Interface substitutions in a nanobody against Clostridial Veg protein

The target, Veg protein from Clostridia: MATVQTLENIKTTLEKHIGKRVQLKANKGRKQIVTKRGVLEEAYPSVFIVRVDDGANGSSRISYSYSDLLTSNVKLQVIKGKSEEERKVS

The starting nanobody, numbered sequentially along its chain: QVQLQESGGGLVQAGGSLRLSCAASGYTGYIPFMGWYRQAPGKEREFVAAILGDVLTDYADSVKGRFTISRDNAKNTVYLQMNSLKPEDTAVYYCAAAVARRGRKEDYWGQGTQVTVSS

Predicted starting complex, target first:
């Protein structure tokens, strides 16, 4: 059984970063790395949701499990460079 | 076999600072979650700070603004900079790490380092 305390703290950590632009690098196997960018929208007890940019059709909401992070199958990073938002909104 | 070793604890006066380090050995992969927990005598272990990946940090409310967690991006080493220490920060501080392999989550804990803050 996974330790409840560390899973709880993964969720709270993600919650602190909701709304930020993120990059996900996912290993599809055989050294194939897929990079997606978007906004971290929601964190639930076992999954989190990223609204991933889809240039042709706007955006899609994709769920990832905390297991994806803990296996390193998905690496999540906060991106500096919401350049439109940083420069226009202020 | 992952081993975590804390260092940097000690005795310090209120208002002072300490920097804790935790080095992971016996694991060559990336550790996606590392954090600090603490336990005072007679109390339950409590969350202090965590880093998920390279930069996603979280802090307990009681230490926010005073403590900073960071990690060496090239190593599985995490640090806790503790400023403006208070007697209530007195505890054994534990480093923790979490990974998952083949459907099994594995948690690792260090042996702890004592931090004592005198009034």
């Amino acid at each position: 059984m996974a330790t409840v305390q560390t899973l709880e703290n993964i969720k709270t950590t993600l919650e602190k970063h909701i709304g930020k632009r993120v990059q996900l690098k996912a290993n599809k196997g055989r050294k194939q790395i897929v990079t997606k960018r978007g906004v971290l929208e929601e964190a639930y007890p076992s999954v989190f949701i990223v609204r991933v940019d889809d240039g042709a059709n706007g955006s899609s909401r994709i769920s990832y499990s905390y297991s994806d992070l803990l296996t390193s199958n998905v690496k999540l990073q906060v991106i500096k460079g919401k350049s439109e938002e940083e420069r226009k909104v202020s | 076999q992952v081993q975590l070793q804390e260092s940097g604890g000690g005795l310090v006066q209120a208002g002072g600072s300490l920097r804790l380090s935790c080095a992971a050995s016996g694991y060559t992969g990336y550790i996606p979650f590392m954090g600090w927990y603490r336990q005072a005598p007679g109390k339950e272990r409590e969350f202090v700070a965590a880093i998920l990946g390279d930069v996603l940090t979280d802090y307990a409310d009681s230490v926010k603004g005073r403590f900073t967690i960071s990690r060496d991006n090239a190593k599985n080493t995490v640090y806790l900079q503790m400023n403006s220490l208070k007697p209530e920060d007195t505890a054994v501080y534990y480093c923790a790490a979490a990974v998952a392999r083949r459907g099994r989550k594995e948690d690792y804990w260090g042996q702890g380092t004592q931090v004592t803050v005198s009034s």

All structures and outcomes here are computed predictions, and none was tested experimentally.

1. The first round combined binder substitutions D58N and K105Y. Asp58 in CDR2 had formed a salt bridge with target Lys16 and a hydrogen bond with Thr12, while Lys105 in CDR3 lay against target Leu7 and Leu70. The pair was predicted to enhance affinity and became the baseline, the best design so far. Asn58 gave up the salt bridge and bonded to target Thr13, and Tyr105 reached target Ser67 as well as both leucines. A ring plausibly suited that nonpolar patch, although neither substitution was isolated.

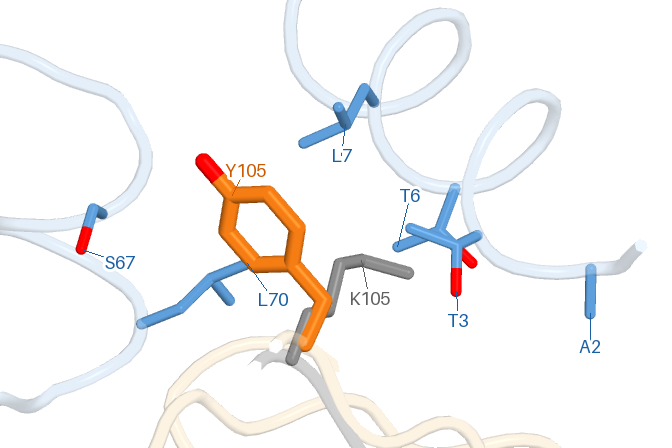
K105Y near target Leu7, Ser67 and Leu70, with the old side chain gray, the new one orange and target residues blue. These views use one predicted model apiece and draw its polar contacts as dashes; the text counts only contacts that most of the models share.

2. A98Y replaced a CDR3 alanine that only grazed target Thr6 and Leu70. The binder was predicted to bind worse, and the baseline stood. Tyr98 rested on Thr6, but binder Phe33 lost that contact and Phe47 lost target Asn9, suggesting that the large ring crowded its neighbors.

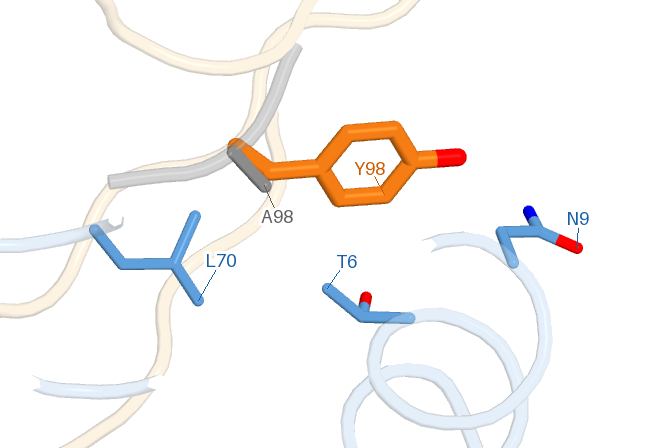
A98Y with target Thr6, Asn9 and Leu70.

3. A100N changed a CDR3 alanine that touched target Leu70 and Thr71 and shared a backbone hydrogen bond with Leu70. With it in place, the binder was predicted to underperform the baseline. Asn100 kept those contacts and added a hydrogen bond to target Ser67, so the contacts did not explain the decline.

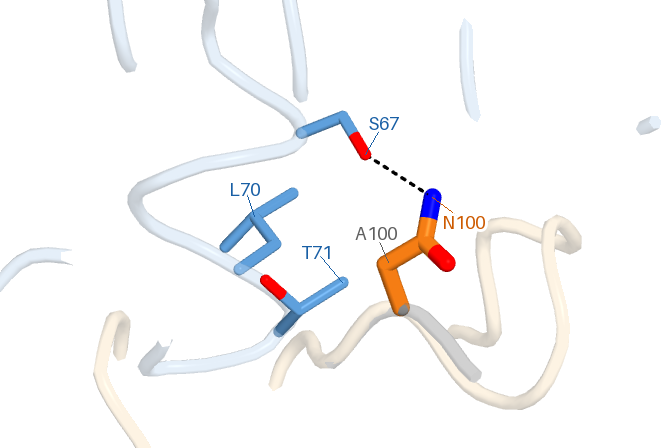
A100N beside target Ser67, Leu70 and Thr71.

4. L52Q and D54E altered CDR2, where Leu52 sat against target Leu14 and Leu69 and Asp54 formed a salt bridge with target Lys75. Together they greatly weakened predicted binding. No reliable bound arrangement emerged. A polar amide among leucines was a plausible cause, but the longer acid could also have contributed.

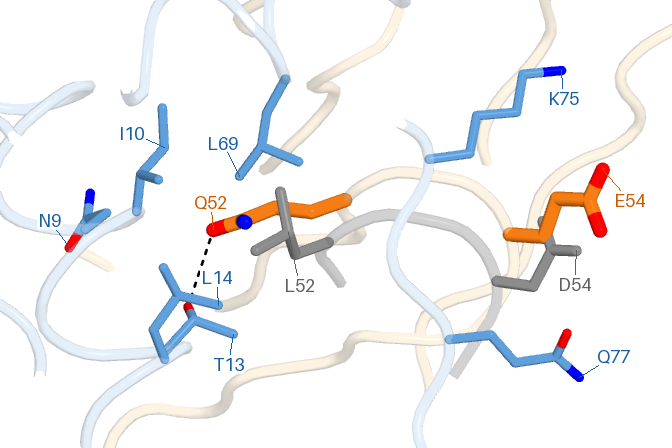
L52Q and D54E with target Leu14, Leu69 and Lys75.

5. Y30W and L56Y came next. Tyr30 in CDR1 touched target Lys75 and bonded through its backbone to Ser72; Leu56 in CDR2 contacted target His17, Leu76 and Val78. Predicted affinity showed a steep decline from the baseline. Trp30 preserved the old contacts, whereas Tyr56 left Val78, reached target Val22 and bonded to the backbone of Gln77. The ring at 56 may have fitted poorly, though the tryptophan could not be excluded.

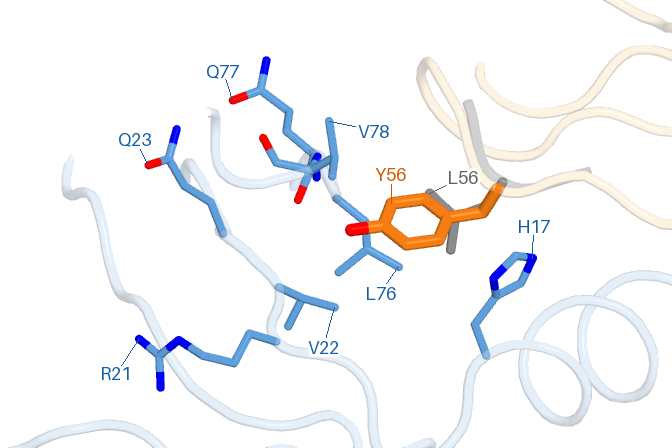
L56Y among target His17, Val22, Leu76, Gln77 and Val78.

6. L52M and N58S replaced the leucine facing target Leu14 and Leu69 and the asparagine touching target Thr13 and Lys16. Relative to the baseline, computed affinity decreased sharply. Ser58 retained the asparagine's contacts, but Met52 shifted to target Ile10 and Thr13. Leaving the leucine pair seemed the likelier cause.

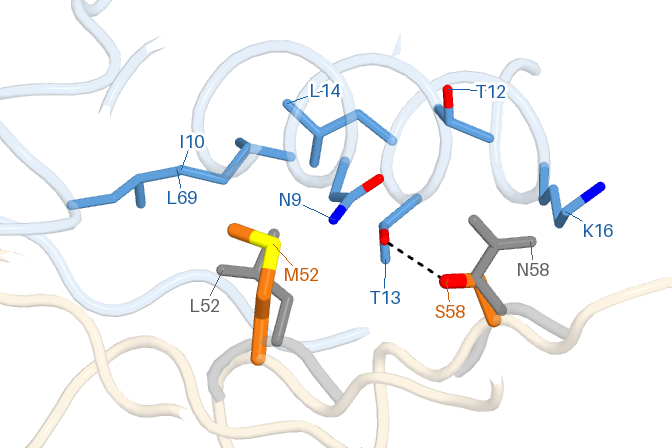
L52M and N58S with target Ile10, Thr13, Leu14, Lys16 and Leu69.

7. A100T and Y105H changed CDR3, where Ala100 met target Leu70 and Thr71 and Tyr105 covered target Leu7, Ser67 and Leu70. The combination was predicted to reduce affinity greatly. Thr100 kept the alanine's contacts, while His105 lost Ser67 and bonded to target Thr6. Crowding at 100, greater polarity at 105, or both could have been responsible.

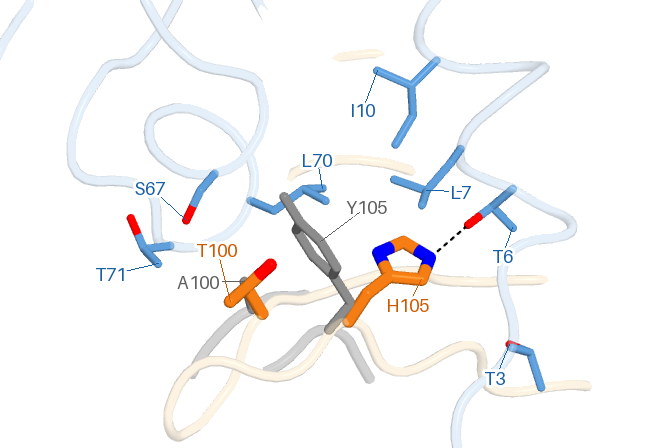
A100T and Y105H near target Thr6, Leu7, Ser67, Leu70 and Thr71.

8. Y105M alone replaced the same tyrosine over target Leu7, Ser67 and Leu70. The binder was expected to bind about as well as before, and Tyr105 stayed in the baseline. Met105 lost Ser67 but held both leucines, suggesting that nonpolar coverage mattered more than aromaticity.

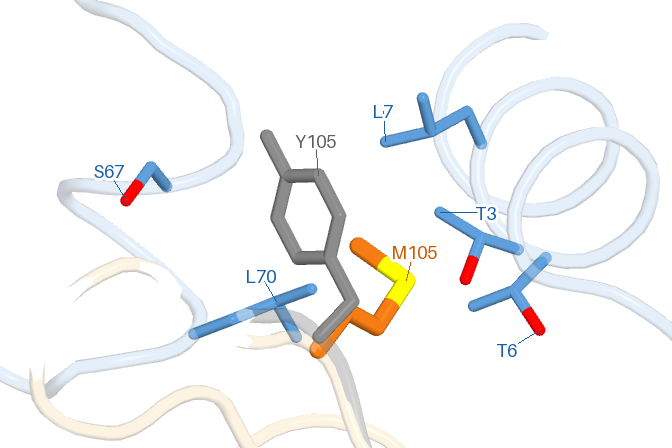
Y105M beside target Leu7, Ser67 and Leu70.

9. L52F put a ring in place of the leucine contacting target Leu14 and Leu69. This binder fell far short of the baseline in predicted affinity. Phe52 kept Leu69 and reached target Ile10 but lost Leu14, as methionine had. Hydrophobicity alone was apparently insufficient, and the site seemed to favor leucine's shape.

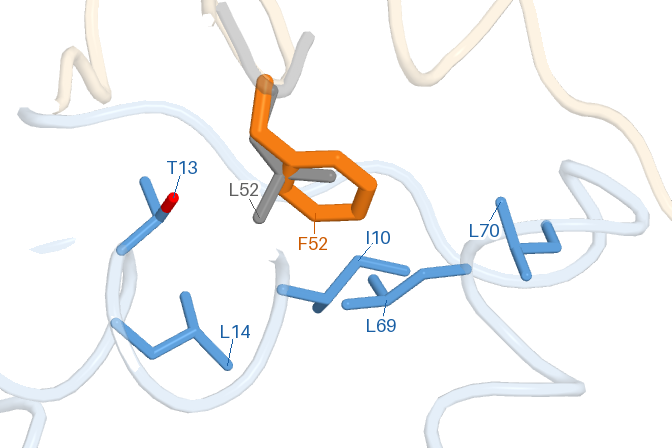
L52F with target Ile10, Leu14 and Leu69.

10. L52P and N58S again changed the residues facing target Leu14 and Leu69 and target Thr13 and Lys16, respectively. Their modelled effect was to weaken binding severely. The binder could not be placed with confidence. Proline may have distorted CDR2 while removing leucine's reach, although the serine was never tried alone.

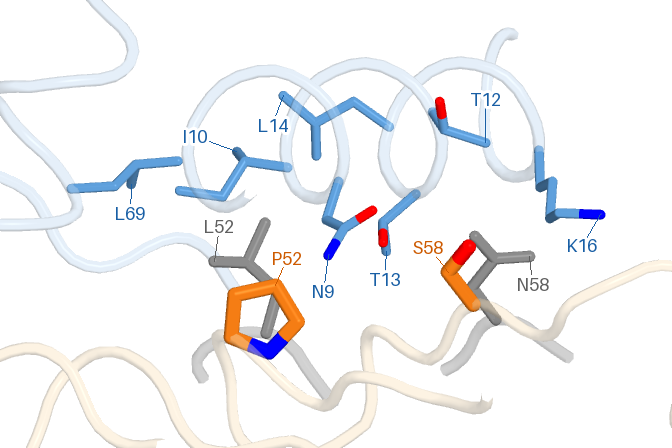
L52P and N58S near target Thr13, Leu14, Lys16 and Leu69.

11. F33R accompanied L56F. Phe33 in CDR1 lay along a target helix at Thr6, Asn9 and Ile10, and Leu56 touched target His17, Leu76 and Val78. The prediction was a large drop from the baseline, with no dependable complex to inspect. A charge against the helix or extra bulk at 56 could each have disrupted the fit.

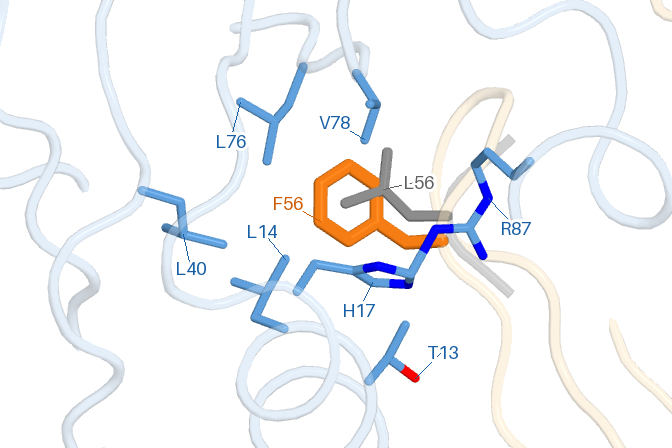
L56F with target His17, Leu76 and Val78.

12. L56K and T57G altered adjacent CDR2 residues: the leucine against target His17, Leu76 and Val78, and the threonine whose backbone bonded to His17. Predicted affinity decreased greatly. Lys56 only brushed target Thr13 and His17, and Gly57 made no lasting contact. Lost nonpolar packing and a looser backbone were both reasonable explanations.

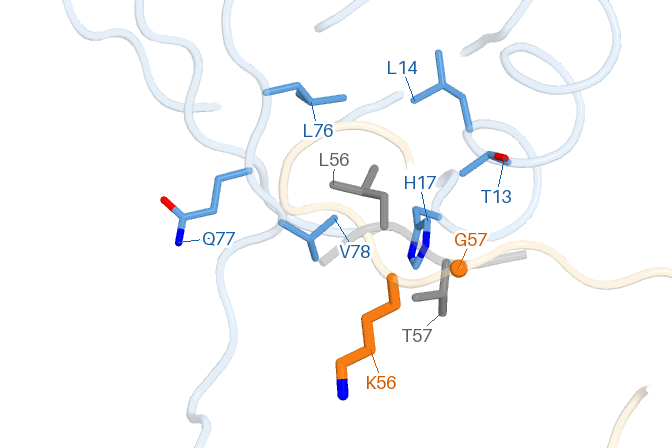
L56K and T57G near target Thr13, His17, Leu76 and Val78.

13. Y30S was paired with the reversion N58D. Tyr30 had contacted target Ser72 and Lys75, and Asn58 target Thr13 and Lys16. The variant was predicted to enhance affinity and became the baseline, with Tyr105 retained. Ser30 scarcely reached Ser72, while Asp58 recovered the Lys16 salt bridge and the hydrogen bond to target Thr12. Charge pairing may have helped, but its share could not be separated from that of the serine.

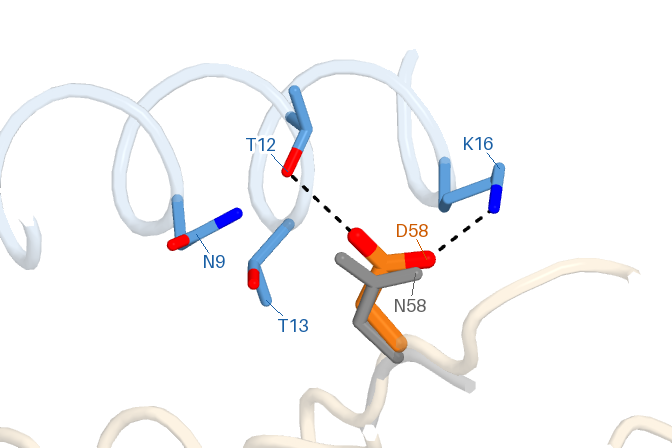
N58D beside target Thr12, Thr13 and Lys16.

14. Y105R replaced the tyrosine on target Leu7, Ser67 and Leu70. It made the modelled binder bind worse. Like histidine, Arg105 kept the leucines, lost Ser67 and bonded to target Thr6. That bond probably did not repay the cost of placing a charge on a nonpolar patch.

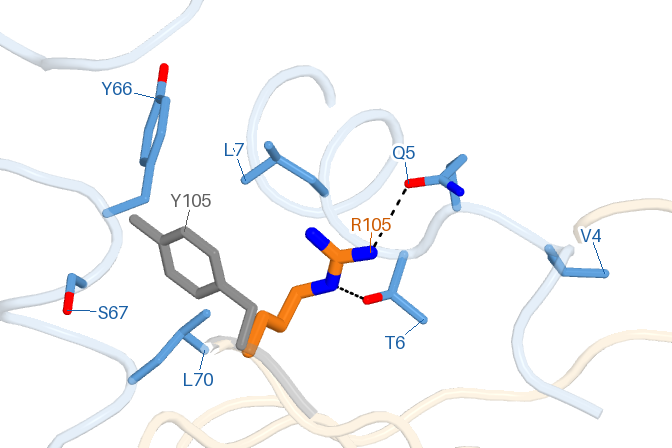
Y105R with target Thr6, Leu7, Ser67 and Leu70.

15. F33Y came with R101L. Phe33 rested on target Thr6, Asn9 and Ile10, whereas Arg101 in CDR3 had no stable target partner. With both in place, the binder was predicted to underperform the baseline by a wide margin. Tyr33 kept only Ile10, Leu101 remained unengaged, and binder Tyr37 lost its packing against target Gln5 and Asn9. The added hydroxyl may have disturbed the fit along the helix.

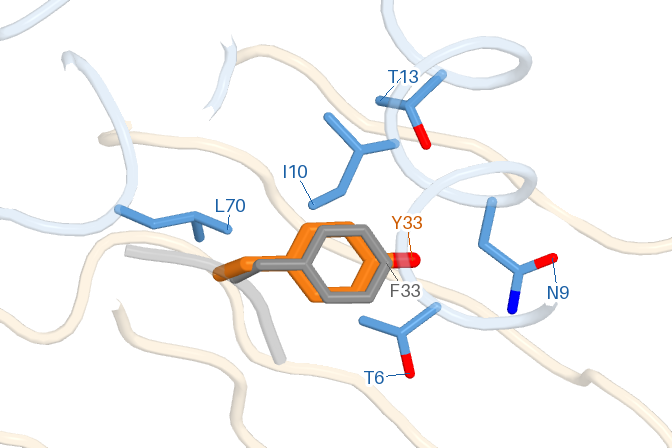
F33Y near target Thr6, Asn9 and Ile10.

16. F33Y was then combined with E106Y, changing the same helix-facing phenylalanine and a CDR3 glutamate with no persistent target contact. The pair weakened predicted binding greatly. Tyr33 lost target Asn9, Tyr106 merely skimmed target Met1 and Ala2, and binder Tyr37 again lost its packing. The repeated pattern implicated the shared F33Y without isolating it.

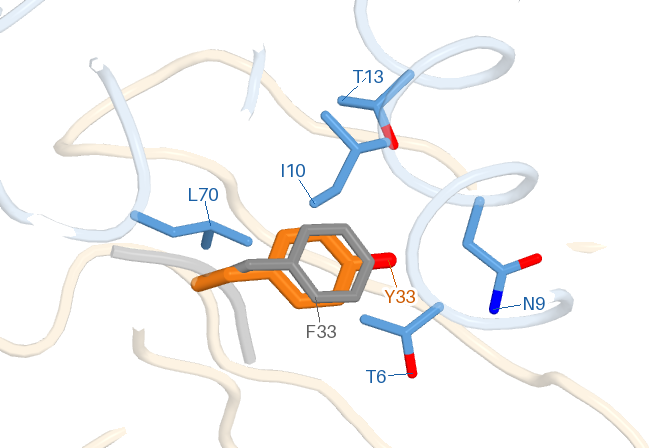
F33Y with target Thr6, Asn9, Ile10 and Thr13.

17. Y27T and F33I both lay in CDR1. Tyr27 had lightly touched target Leu70 and Ser72, while Phe33 covered target Thr6, Asn9 and Ile10. Computed affinity showed a large decline from the baseline, and the bound geometry was uncertain. Isoleucine may have been a poor replacement for a flat ring, though Tyr27 might also have supported the loop.

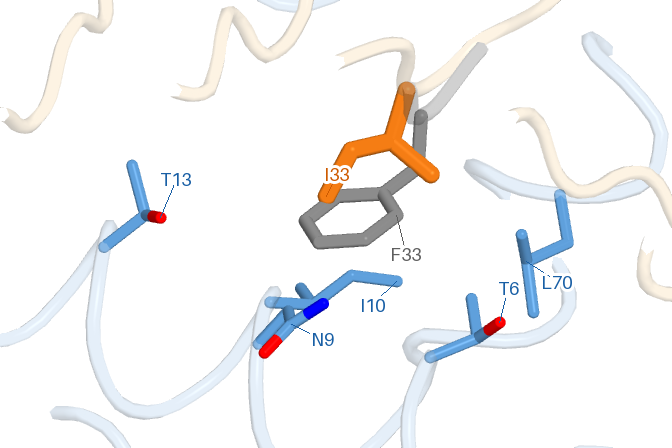
F33I beside target Thr6, Asn9 and Ile10.

18. P32K and D58N replaced a CDR1 proline against target Leu69 and Leu70 and the aspartate paired with target Lys16. Predicted affinity was roughly maintained, and the baseline was kept. Lys32 still touched both leucines, presumably through its hydrocarbon stem. Asn58 lost the salt bridge but bonded to target Thr12 and Thr13. Either both changes were tolerated or their effects offset each other.

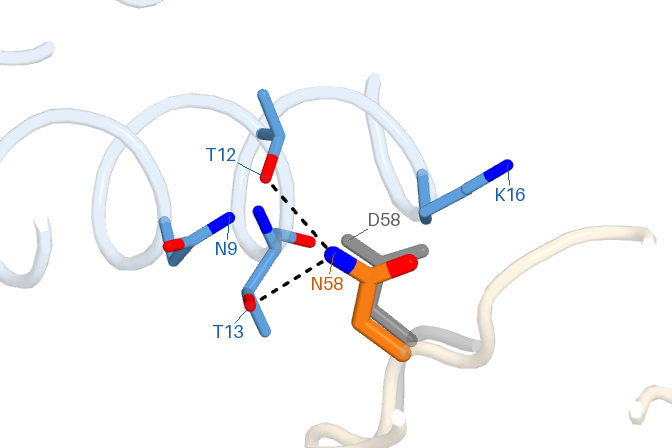
D58N with target Thr12, Thr13 and Lys16.

19. V55N changed a CDR2 valine in marginal contact with target His17 and Val78. The substitution was predicted to enhance affinity and was carried forward. Asn55 lay against target Gln77 and Val78 and bonded to the Val78 backbone. Binder Asp54 also gained a backbone-to-backbone hydrogen bond with target Leu76, and framework Arg45 bonded to target Gln5. The amide probably helped secure CDR2 along the target strand, using a hydrogen bond that valine's side chain could not supply.

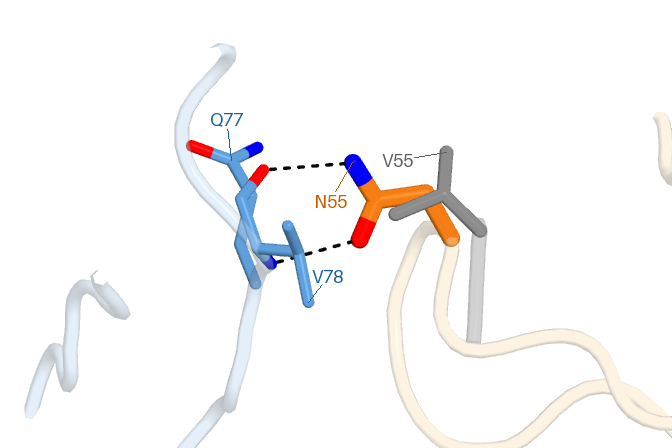
V55N beside target Gln77 and Val78.

The best design carried Y30S, V55N and K105Y, had a confidently modelled interface, and was predicted to bind far better than the starting nanobody: QVQLQESGGGLVQAGGSLRLSCAASGYTGSIPFMGWYRQAPGKEREFVAAILGDNLTDYADSVKGRFTISRDNAKNTVYLQMNSLKPEDTAVYYCAAAVARRGRYEDYWGQGTQVTVSS

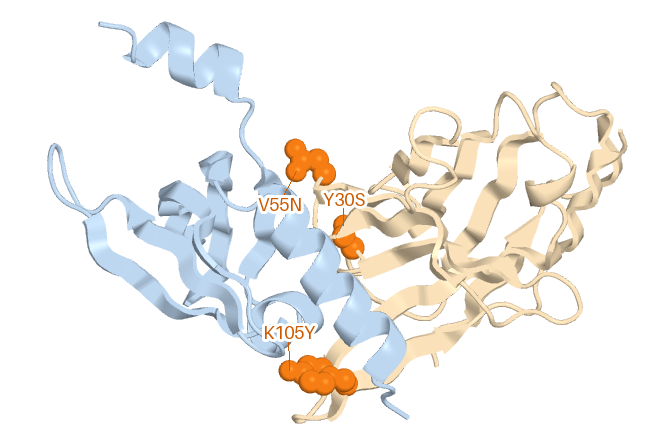
The whole final complex, with the target pale blue, the binder pale orange and side chains that differ from the start as orange spheres.

Against this target's helices, the predictions favor closely fitted nonpolar side chains. Binder Phe33 covers target Thr6, Asn9 and Ile10, and binder Leu52 sits among target Ile10, Thr13, Leu14 and Leu69. Binder Leu56 extends the packing from target His17 to the strand at Leu76 and Val78. Every variant that changed one of these three fared far worse, although only position 52 was changed alone. At binder position 105, a large uncharged side chain, tyrosine or methionine, is favored over target Leu7 and Leu70.

Polar groups are favored where they have well-placed partners: binder Asn55 and Asp54 along the target strand, and binder Asp58 near target Thr12 and Lys16, where asparagine also appears workable. The binder does not seem to need a ring at position 30.

The predictions argue against enlarging binder Ala98 or Ala100, placing a positive charge at 105, or exchanging Leu52 for another residue simply because it is also hydrophobic. They also caution against judging a substitution by a new hydrogen bond, since several variants gained one and still lost predicted affinity.